Variants of a minibinder against the bacterial ribonuclease P protein component

The starting design was an 84-residue helical minibinder, modelled with its second and third helices and the loop between them lying against the protein component of bacterial ribonuclease P. All structures and effects on binding described here were computed rather than measured.

Target sequence: MPRQTRDERLRREERLRRKRDFETIAHEGIRRHTKNFLIIMRKNDRGFSRVGAVASKRLGGAVERNRVKRMMREFFRKNKDRLPPSTDYVIVGKKGAEDLPYDHVVDELSALLKLRGEDNQRSGSASL

Starting design: GPSLEELFEAFVKAVDALEAARKAGLPLEEVKLIAKNAQKAFFNVAMYYDEHPDDETDYPPEADEAVDKLEKYLDEVFADEENQ

A model of the two together, with the target as the first chain:
């Protein structure tokens, strides 16, 4: 029997899809910049975090854009327990992101793991 | 919903307003609001392609240039938030 995959898919409710949600996050969110990414964050009241990935046509054709968006969502999926909780994240690939291998994407986005050491759930989800 | 051409026009106009606000030296918080509006217009263009996967229309030159400007200005306008 194959082992349980370590790739836990994003739940549908964990993906930002509505235009209105992106607009609200752009207006109200806090921004962090890296060389190849813009990350916009906004606290929510849902009890879980959500991710939206943005890659414009300028990054390339559909294959290249989908690859970049998949890498951004994969970072979120693998690290969401170590990020600020109950937060909406929009990750925008800037020009150059299309050339990055996944490990470089992880390196840049790992700055999010340091944003709020006090808000980071380093000890995991302690039962309250 | 709006056509791709209308989305490009709105985006280019929003970036032009941001560029003008930067050159005029408007207060930073006002420039940030204008940048947020340009970001919203950028998202609307990007989501058009998500909703129309068969549409591979290239950005016209003015919109292509506007993306470069937006990326640069977002880095500059919000740089203070990285130092807090």
């Amino acid at each position: 029997m194959p082992r349980q995959t370590r790739d836990e898919r994003l739940r549908r409710e964990e993906r930002l899809r509505r235009k209105r949600d992106f607009e609200t996050i752009a207006h109200e969110g806090i921004r962090r910049h890296t060389k190849n990414f813009l990350i916009i964050m906004r606290k929510n009241d849902r009890g879980f975090s959500r991710v939206g990935a943005v890659a414009s046509k300028r990054l390339g054709g559909a294959v290249e854009r989908n690859r970049v968006k998949r890498m951004m969502r994969e970072f979120f999926r693998k690290n969401k327990d170590r990020l600020p909780p109950s937060t909406d994240y929009v990750i925008v690939g800037k020009k150059g992101a299309e050339d990055l291998p996944y490990d470089h994407v992880v390196d840049e986005l790992s700055a999010l793991l340091k944003l709020r050491g006090e808000d980071n759930q380093r000890s995991g989800s302690a039962s309250l | 919903g709006p056509s791709l051409e209308e989305l490009f026009e709105a985006f280019v106009k929003a970036v032009d307003a941001l560029e003008a606000a930067r050159k005029a030296g408007l207060p930073l918080e006002e420039v940030k609001l204008i940048a947020k509006n340009a970001q919203k217009a950028f998202f609307n263009v990007a989501m058009y392609y998500d909703e129309h996967p068969d549409d591979e229309t290239d950005y016209p030159p003015e919109a292509d240039e506007a993306v470069d400007k937006l990326e640069k200005y977002l880095d500059e306008v919000f740089a203070d938030e990285e130092n807090q």

Binder helix 2 set Phe43 into a hydrophobic patch formed by target Phe22, Ala26, Ile40, Val54, Val90 and Val92, with binder Phe42 alongside. Acidic residues in the loop and helix 3 faced target Lys57, Arg58, Arg65 and Lys94, and the end of helix 3 met the target strand from Arg31 to His33. Each variant was made from, and compared with, the best design so far, called the incumbent. All mutations were in the binder.

The first variant carried p.Tyr49Ser in helix 2, where the tyrosine had rested against target Lys57. Predicted binding moved downward. Serine only grazed target Lys57 and Arg65, and binder Asp58 lost its salt bridge to that lysine. The ring probably supported the lysine's long side chain and held it near its acidic partners.

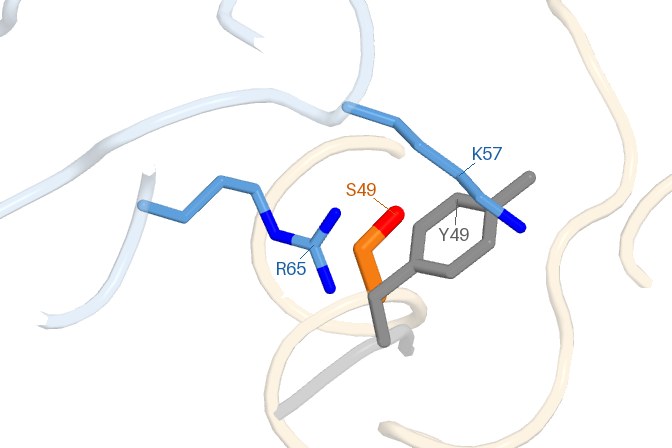
The p.Tyr49Ser site with target Lys57 and Arg65, showing the old side chain in gray, the new one in orange and target residues in blue. In every panel, a dashed line is a polar contact in that particular model; the text goes by what most predictions agree on, which may be fewer bonds.

The next variant combined p.Glu56Asp in the loop with p.Glu71Lys in helix 3. Glu56 had formed salt bridges with target Lys57 and Arg65, while Glu71 had touched target Lys94 and hydrogen-bonded to the Lys95 backbone. In silico, affinity declined sharply relative to the incumbent. No reliable pose was obtained. Shortening one acid and reversing the charge of another plausibly suited this basic surface poorly, but their effects could not be separated.

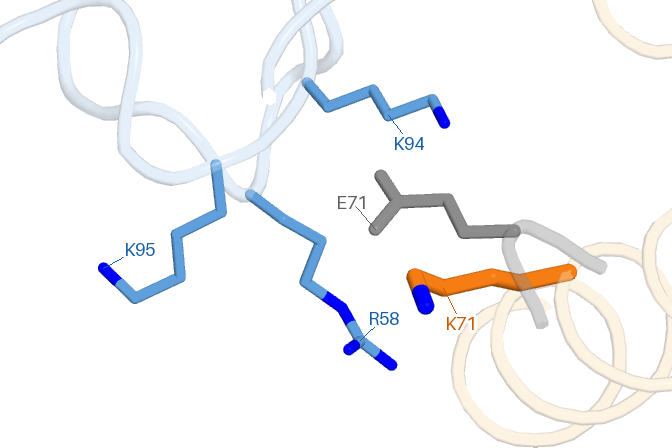
The p.Glu71Lys site with target Arg58, Lys94 and Lys95.

At the end of helix 3, p.Glu82Asn replaced a glutamate that lay against target His33 and hydrogen-bonded to its backbone. This variant was predicted to outperform the incumbent and took its place. Asparagine kept both interactions and also touched target Arg32. The shorter, neutral amide may have fitted the strand more closely, although the contacts differed little.

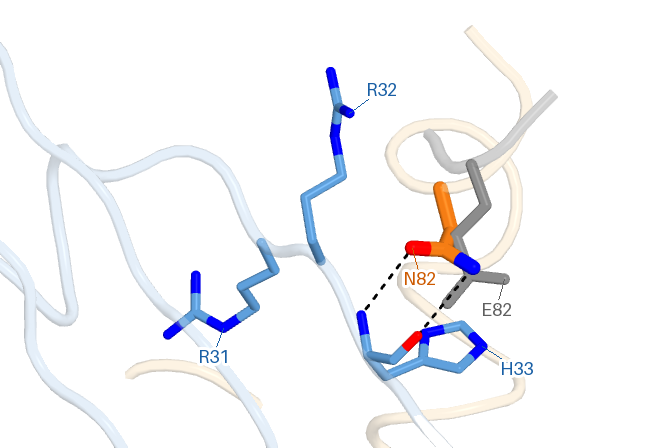
The p.Glu82Asn site with target Arg31, Arg32 and His33.

On that background, p.Lys40His in helix 2 was paired with p.Asn82Trp. Lys40 had contacted target Glu23 and His27, and Asn82 had engaged target Arg32 and His33. The computed outcome was a large loss. His40 retained only target Glu23, while Trp82 brushed target Arg32 without the backbone hydrogen bond. Binder Tyr59 and Glu71 also lost their packing against target Arg58 and Lys94, respectively. A bulky indole may have fitted the strand poorly, though the histidine could also have contributed.

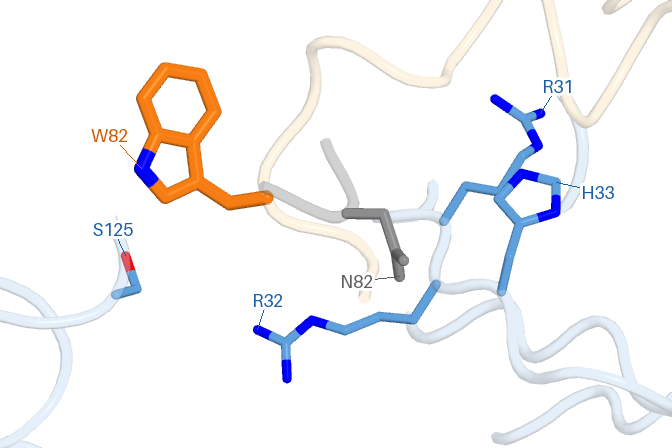
The p.Asn82Trp site with target Arg31, Arg32, His33 and Ser125.

The mutation p.Phe78Ile changed a helix 3 residue that had leaned on target Arg31. The direction of predicted binding was steeply downward. Isoleucine met target His33 instead, binder Glu71 lost its packing against target Lys94, and binder Asp75 lost its interactions with target His33 and Lys94. A flat ring can lie along an arginine in a way that a branched side chain cannot, and this probably helped seat helix 3.

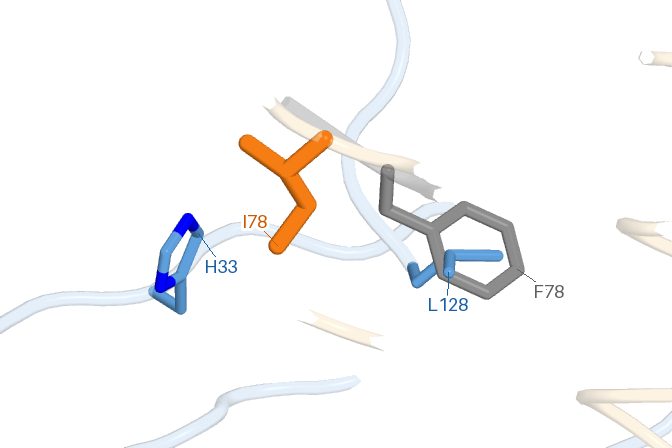
The p.Phe78Ile site with target His33 and Leu128, the old binder being superimposed on the new pose.

Another variant joined p.Lys36Glu in helix 2 to the reversion p.Asn82Glu. Lys36 had touched target His27 and hydrogen-bonded to its backbone, and Asn82 had lain against target Arg32 and His33. Modelled affinity was on par with the incumbent, which was retained. Glu36 contacted target Ala26 and hydrogen-bonded to His27, while Glu82 reproduced the asparagine's contacts. Since glutamate had earlier been the less favored residue at position 82, Glu36 may have offset a cost, but it was not tested alone.

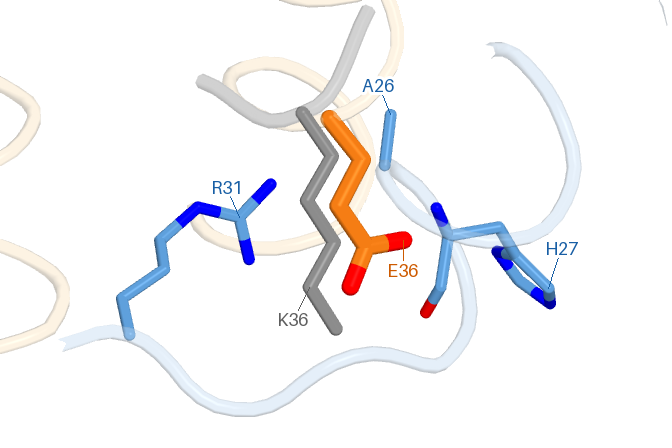
The p.Lys36Glu site with target Ala26, His27 and Arg31.

In helix 2, p.Gln39Met was tried with p.Tyr49Asn. Gln39 had hydrogen-bonded to target Arg31 and touched target Ile40, and Tyr49 had supported target Lys57. The variant was predicted to underperform the incumbent by a wide margin. Met39 contacted target Ala26 and Ile40, whereas Asn49 scarcely reached target Lys57 and Arg65. Binder Asn44 gained contact with target Lys19, but binder Tyr59, Glu71 and Asp75 each lost some packing. Removing both a hydrogen bond and an aromatic ring probably loosened the wider interface.

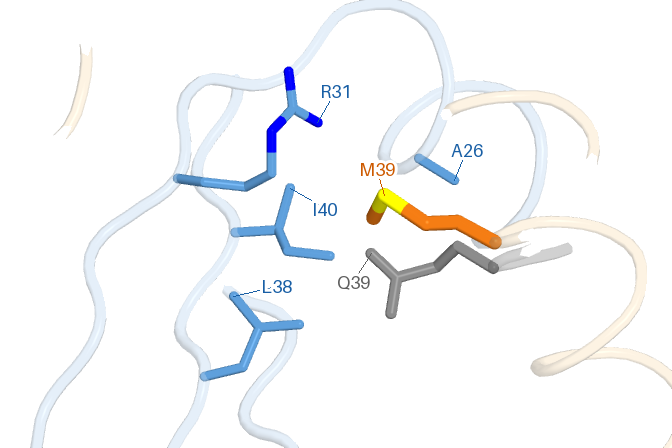
The p.Gln39Met site with target Ala26, Arg31, Leu38 and Ile40.

The helix 3 mutation p.Glu81Tyr replaced a residue that touched target Ile30, hydrogen-bonded to the Arg31 backbone and bonded through its own backbone to target Arg32. Against the incumbent, the predicted outcome was a loss. Tyrosine made only glancing contact with target Ile30 and Arg31, and the salt bridge from binder Asp75 to target Lys94 disappeared. The ring apparently could not sustain the hydrogen bonds to the strand in this pose.

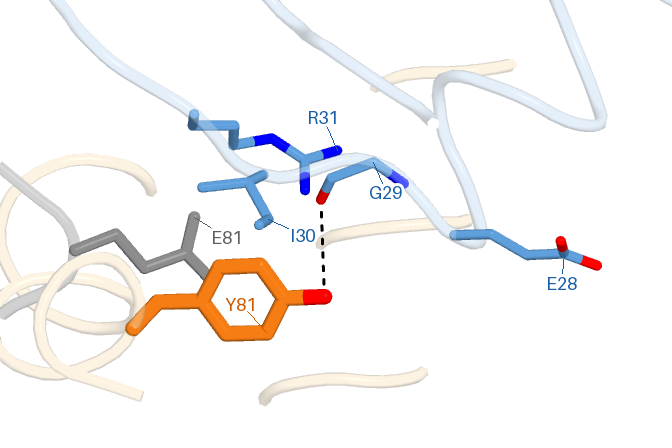
The p.Glu81Tyr site with target Glu28, Gly29, Ile30 and Arg31.

The pair p.Lys36Trp and p.Gln39Leu altered neighboring turns of helix 2, where Lys36 had hydrogen-bonded to the backbone of target His27 and Gln39 to target Arg31. Computed binding moved strongly downward. Trp36 lay against target Ala26 and His27 and bonded to the Glu23 backbone, while Leu39 touched target Ala26 and Ile40. Farther away, binder Asp64 lost its packing against target Arg58, and binder Asp75 parted from target His33 and Lys94. The added hydrophobic bulk may have shifted the binder at the expense of helix 3.

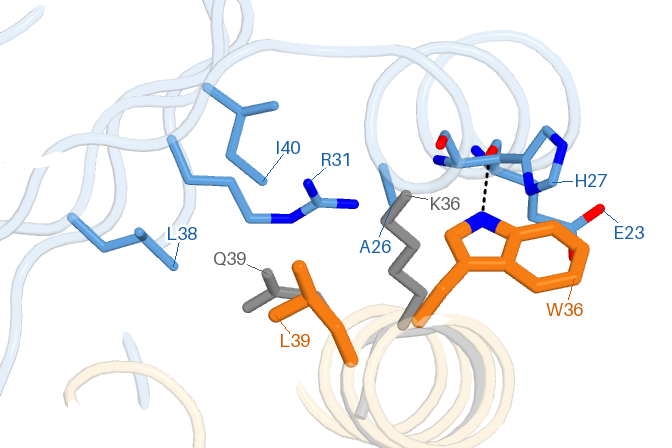
The p.Lys36Trp and p.Gln39Leu sites with target Glu23, Ala26, His27, Arg31, Leu38 and Ile40.

Next, p.Gln39Met was made alone, again replacing the glutamine that contacted target Arg31 and Ile40. In silico, affinity declined relative to the incumbent. Methionine settled against target Leu38 without a hydrogen bond, and binder Asn44 again reached target Lys19. Together with the paired methionine and leucine variants, this suggested that a polar amide suited the rim of the hydrophobic patch better than a nonpolar side chain.

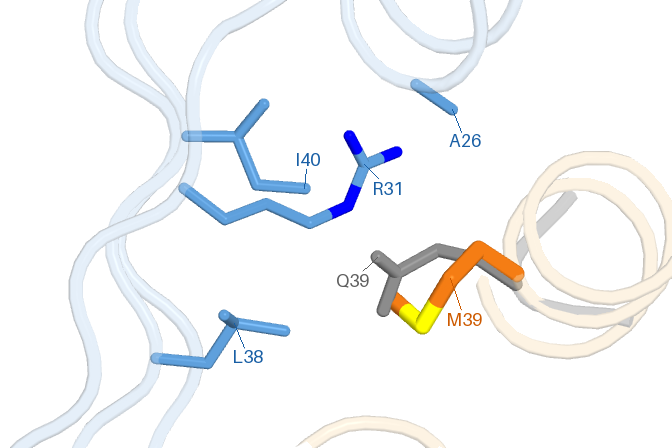
The p.Gln39Met site with target Ala26, Arg31, Leu38 and Ile40.

The following variant carried p.Lys40Val in helix 2 and p.Asp75Pro in helix 3. Lys40 had touched target Glu23 and His27, while Asp75 had touched target His33 and formed a salt bridge with Lys94. It was predicted to outperform the incumbent, and both mutations were carried forward. Val40 kept contact with target Glu23 and Pro75 with target His33, but the salt bridge was gone. The contacts did not explain the gain, and neither mutation could be credited alone. Proline usually strains a helix, so its acceptance here may have depended on local geometry.

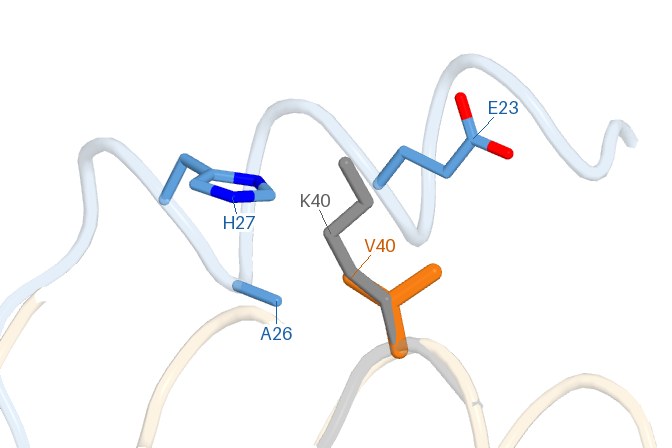
The p.Lys40Val site with target Glu23, Ala26 and His27.

Helix 3 then received p.Glu71Asp and p.Glu81Lys. Glu71 had contacted target Lys94 and the Lys95 backbone, whereas Glu81 in this incumbent only skimmed target Ile30, Arg31 and Arg32. The computed outcome was a wash, and neither mutation was kept. Asp71 stayed against target Lys94 without the backbone hydrogen bond, and Lys81 had no stable partner. That bond and the loosely placed Glu81 both appeared dispensable on this background.

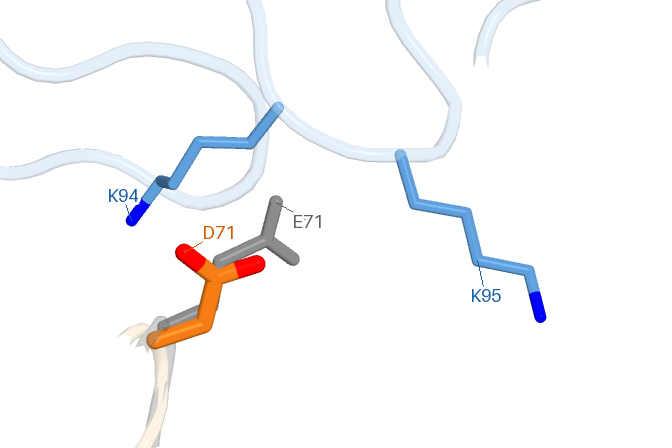
The p.Glu71Asp site with target Lys94 and Lys95.

The mutation p.Tyr49Phe removed the hydroxyl from the helix 2 ring resting on target Lys57. Predicted binding showed no clear movement, and tyrosine was retained. Phenylalanine made the same contact. Set beside the serine and asparagine variants, this implied that the ring mattered more than the ability to form a hydrogen bond.

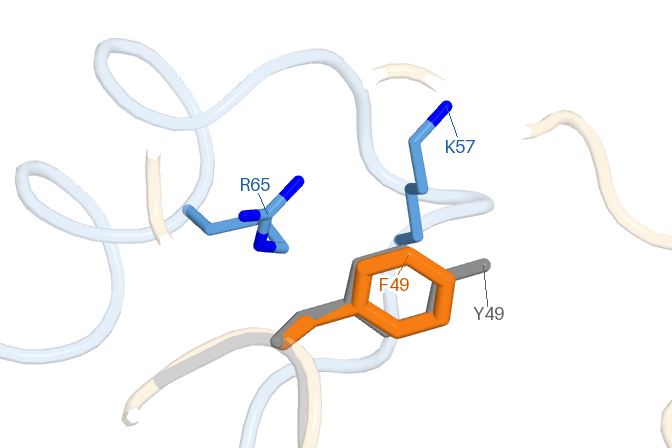
The p.Tyr49Phe site with target Lys57 and Arg65.

In helix 3, p.Glu71Leu was combined with p.Leu74Val. Glu71 had engaged target Lys94 and Lys95, and Leu74 had lightly touched target His33 and Leu38. Modelled affinity fell far below that of the incumbent. Leu71 still met target Lys94 but made no hydrogen bond, and Val74 rested against target Leu38. Because aspartate had been tolerated without that bond, the likelier causes were the loss of negative charge beside the lysines or the lower helix propensity of valine.

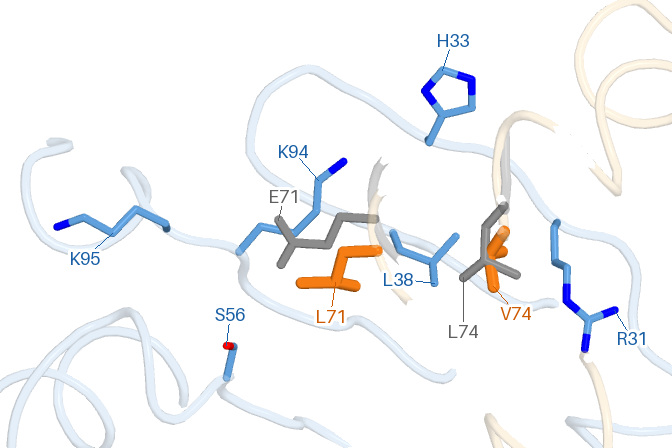
The p.Glu71Leu and p.Leu74Val sites with target Arg31, His33, Leu38, Ser56, Lys94 and Lys95.

A further variant paired p.Met47Leu in helix 2 with p.Thr57Asp in the loop. Met47 had lain across target Lys19 and Phe22, and binder Thr57 had grazed target Lys57. The variant was predicted to perform like the incumbent and was not adopted. Leu47 contacted only target Phe22, and Asp57 found no lasting partner. Leucine probably preserved enough hydrophobic contact, while the added acid seemed poorly placed to use the nearby positive charge.

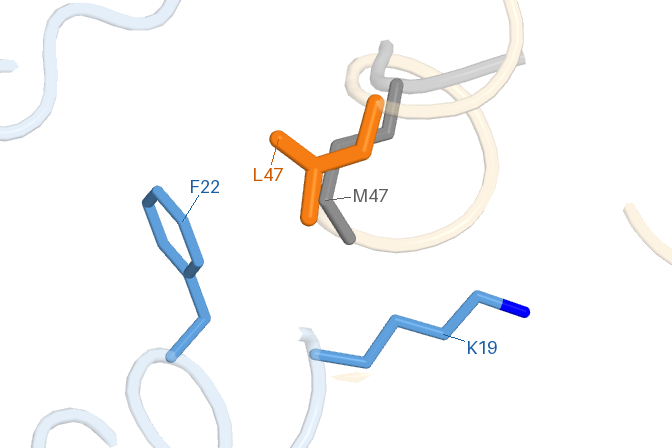
The p.Met47Leu site with target Lys19 and Phe22.

The mutations p.Asp68Asn and p.Phe78Ile were made together in helix 3, where Asp68 had formed a salt bridge with target Arg58 and Phe78 had leaned on target Arg31. The predicted outcome was a loss relative to the incumbent. Asn68 hydrogen-bonded to target Arg58, and Ile78 touched target Arg31 and His33. The result again fitted a preference for a ring at position 78. The drop was smaller than with isoleucine alone, but the background had changed, so the asparagine's effect remained unknown.

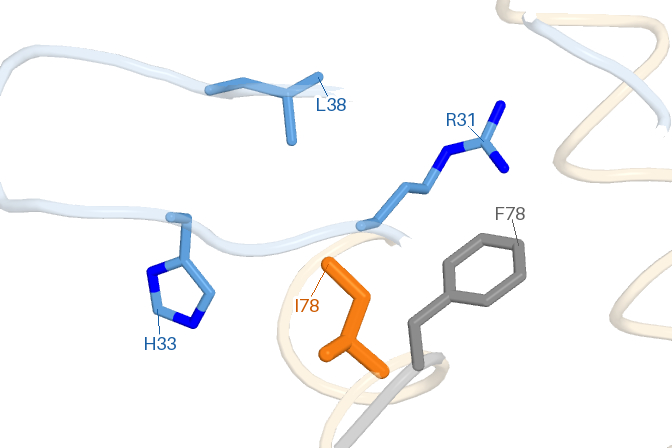
The p.Phe78Ile site with target Arg31, His33 and Leu38.

In helix 2, p.Lys36Ile replaced the lysine that touched target His27 and bonded to its backbone. Computed binding moved neither up nor down, and lysine stayed. Isoleucine lay against target Ala26 and His27, while binder Asn37 lost its hydrogen bond to that histidine. Nonpolar contact may have compensated for the missing bonds, or they may have contributed little.

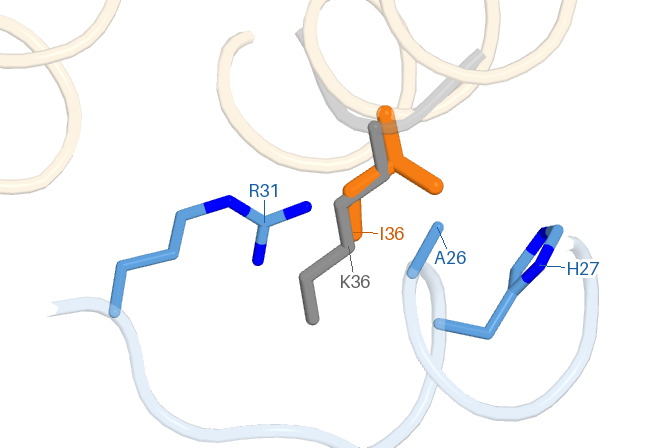
The p.Lys36Ile site with target Ala26, His27 and Arg31.

Another variant carried p.Met47Phe in helix 2 and p.Val67Ala in helix 3. Met47 had contacted target Lys19 and Phe22, and Val67 had contacted target Arg58. In silico, affinity improved over the incumbent, and both mutations were adopted. Each new residue kept its predecessor's partners. Binder Glu51 gained a salt bridge with target Lys19, while binder Phe43 lost contact with target Ile40. The new ring may have fitted well against target Phe22 and helped position Lys19, although a contribution from the smaller alanine could not be excluded.

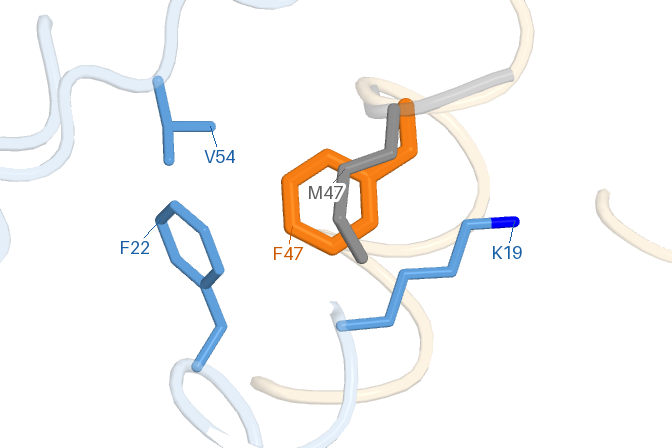
The p.Met47Phe site with target Lys19, Phe22 and Val54.

The mutation p.Ala46Leu enlarged a helix 2 residue that had just reached target Val54, Ala55 and Ser56. The variant was predicted to underperform the incumbent greatly. Leucine made fuller contact with those residues, but binder Phe42 came away from target Val92. The larger side chain probably acted as a wedge where alanine had let the helix lie close.

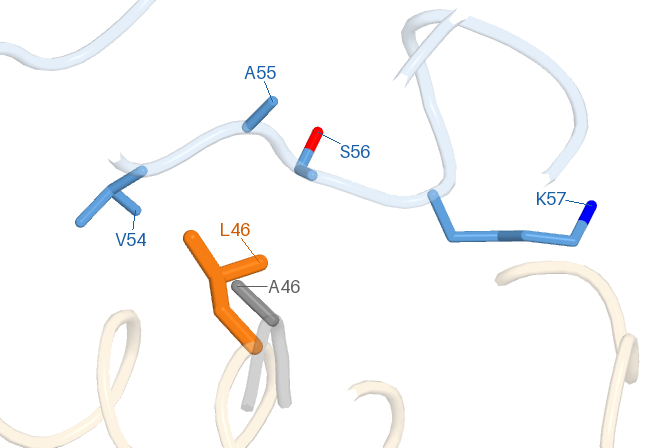
The p.Ala46Leu site with target Val54, Ala55, Ser56 and Lys57.

The best design overall carried p.Lys40Val, p.Met47Phe, p.Val67Ala, p.Asp75Pro and p.Glu82Asn. Its predicted binding was far better than that of the starting design, and its interface was modelled with confidence.

Final design: GPSLEELFEAFVKAVDALEAARKAGLPLEEVKLIAKNAQVAFFNVAFYYDEHPDDETDYPPEADEAADKLEKYLPEVFADENNQ

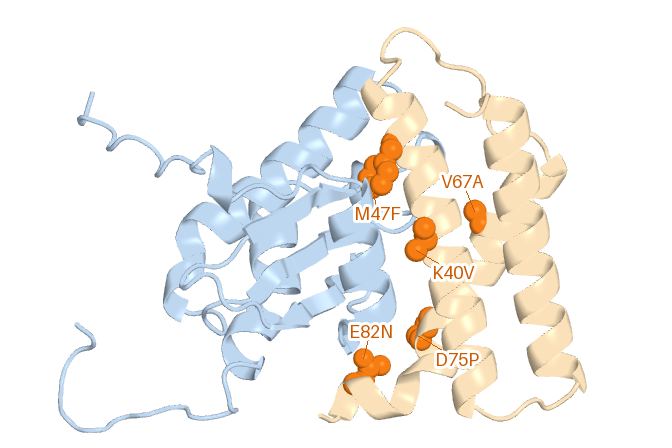
The whole final complex, with the target in pale blue, the binder in pale orange and side chains that differ from the start as orange spheres.

Taken together, the predictions favored a binder with an aromatic center on helix 2 and acids facing the target's basic residues. Binder Phe42, Phe43 and Phe47 covered the patch around target Phe22, Val54, Val90 and Val92, although the first two were never varied. Around them, the preferred binder residues were a small alanine at 46, a polar glutamine at 39 and an aromatic ring at 49. Binder Asp50, Glu51, Glu56, Asp58, Asp64 and Asp68 formed salt bridges with target lysines and arginines, and either acid at position 71 appeared to suit target Lys94. Along the target strand, the predictions favored binder Phe78 against Arg31 and binder Asn82 bonded to the His33 backbone. Val40 with Pro75, and Phe47 with Ala67, were supported only as pairs, while binder position 36 was comparatively tolerant.

The predictions argued against removing the rings at binder positions 49 and 78, enlarging 46, making 39 nonpolar or placing tyrosine at 81. With less certainty, because the mutations came in pairs, they also argued against tryptophan at 36 or 82, shortening Glu56 and giving up the negative charge at 71. Added local contact was not favored when it came with the loss of established packing around the aromatic center, as at position 46.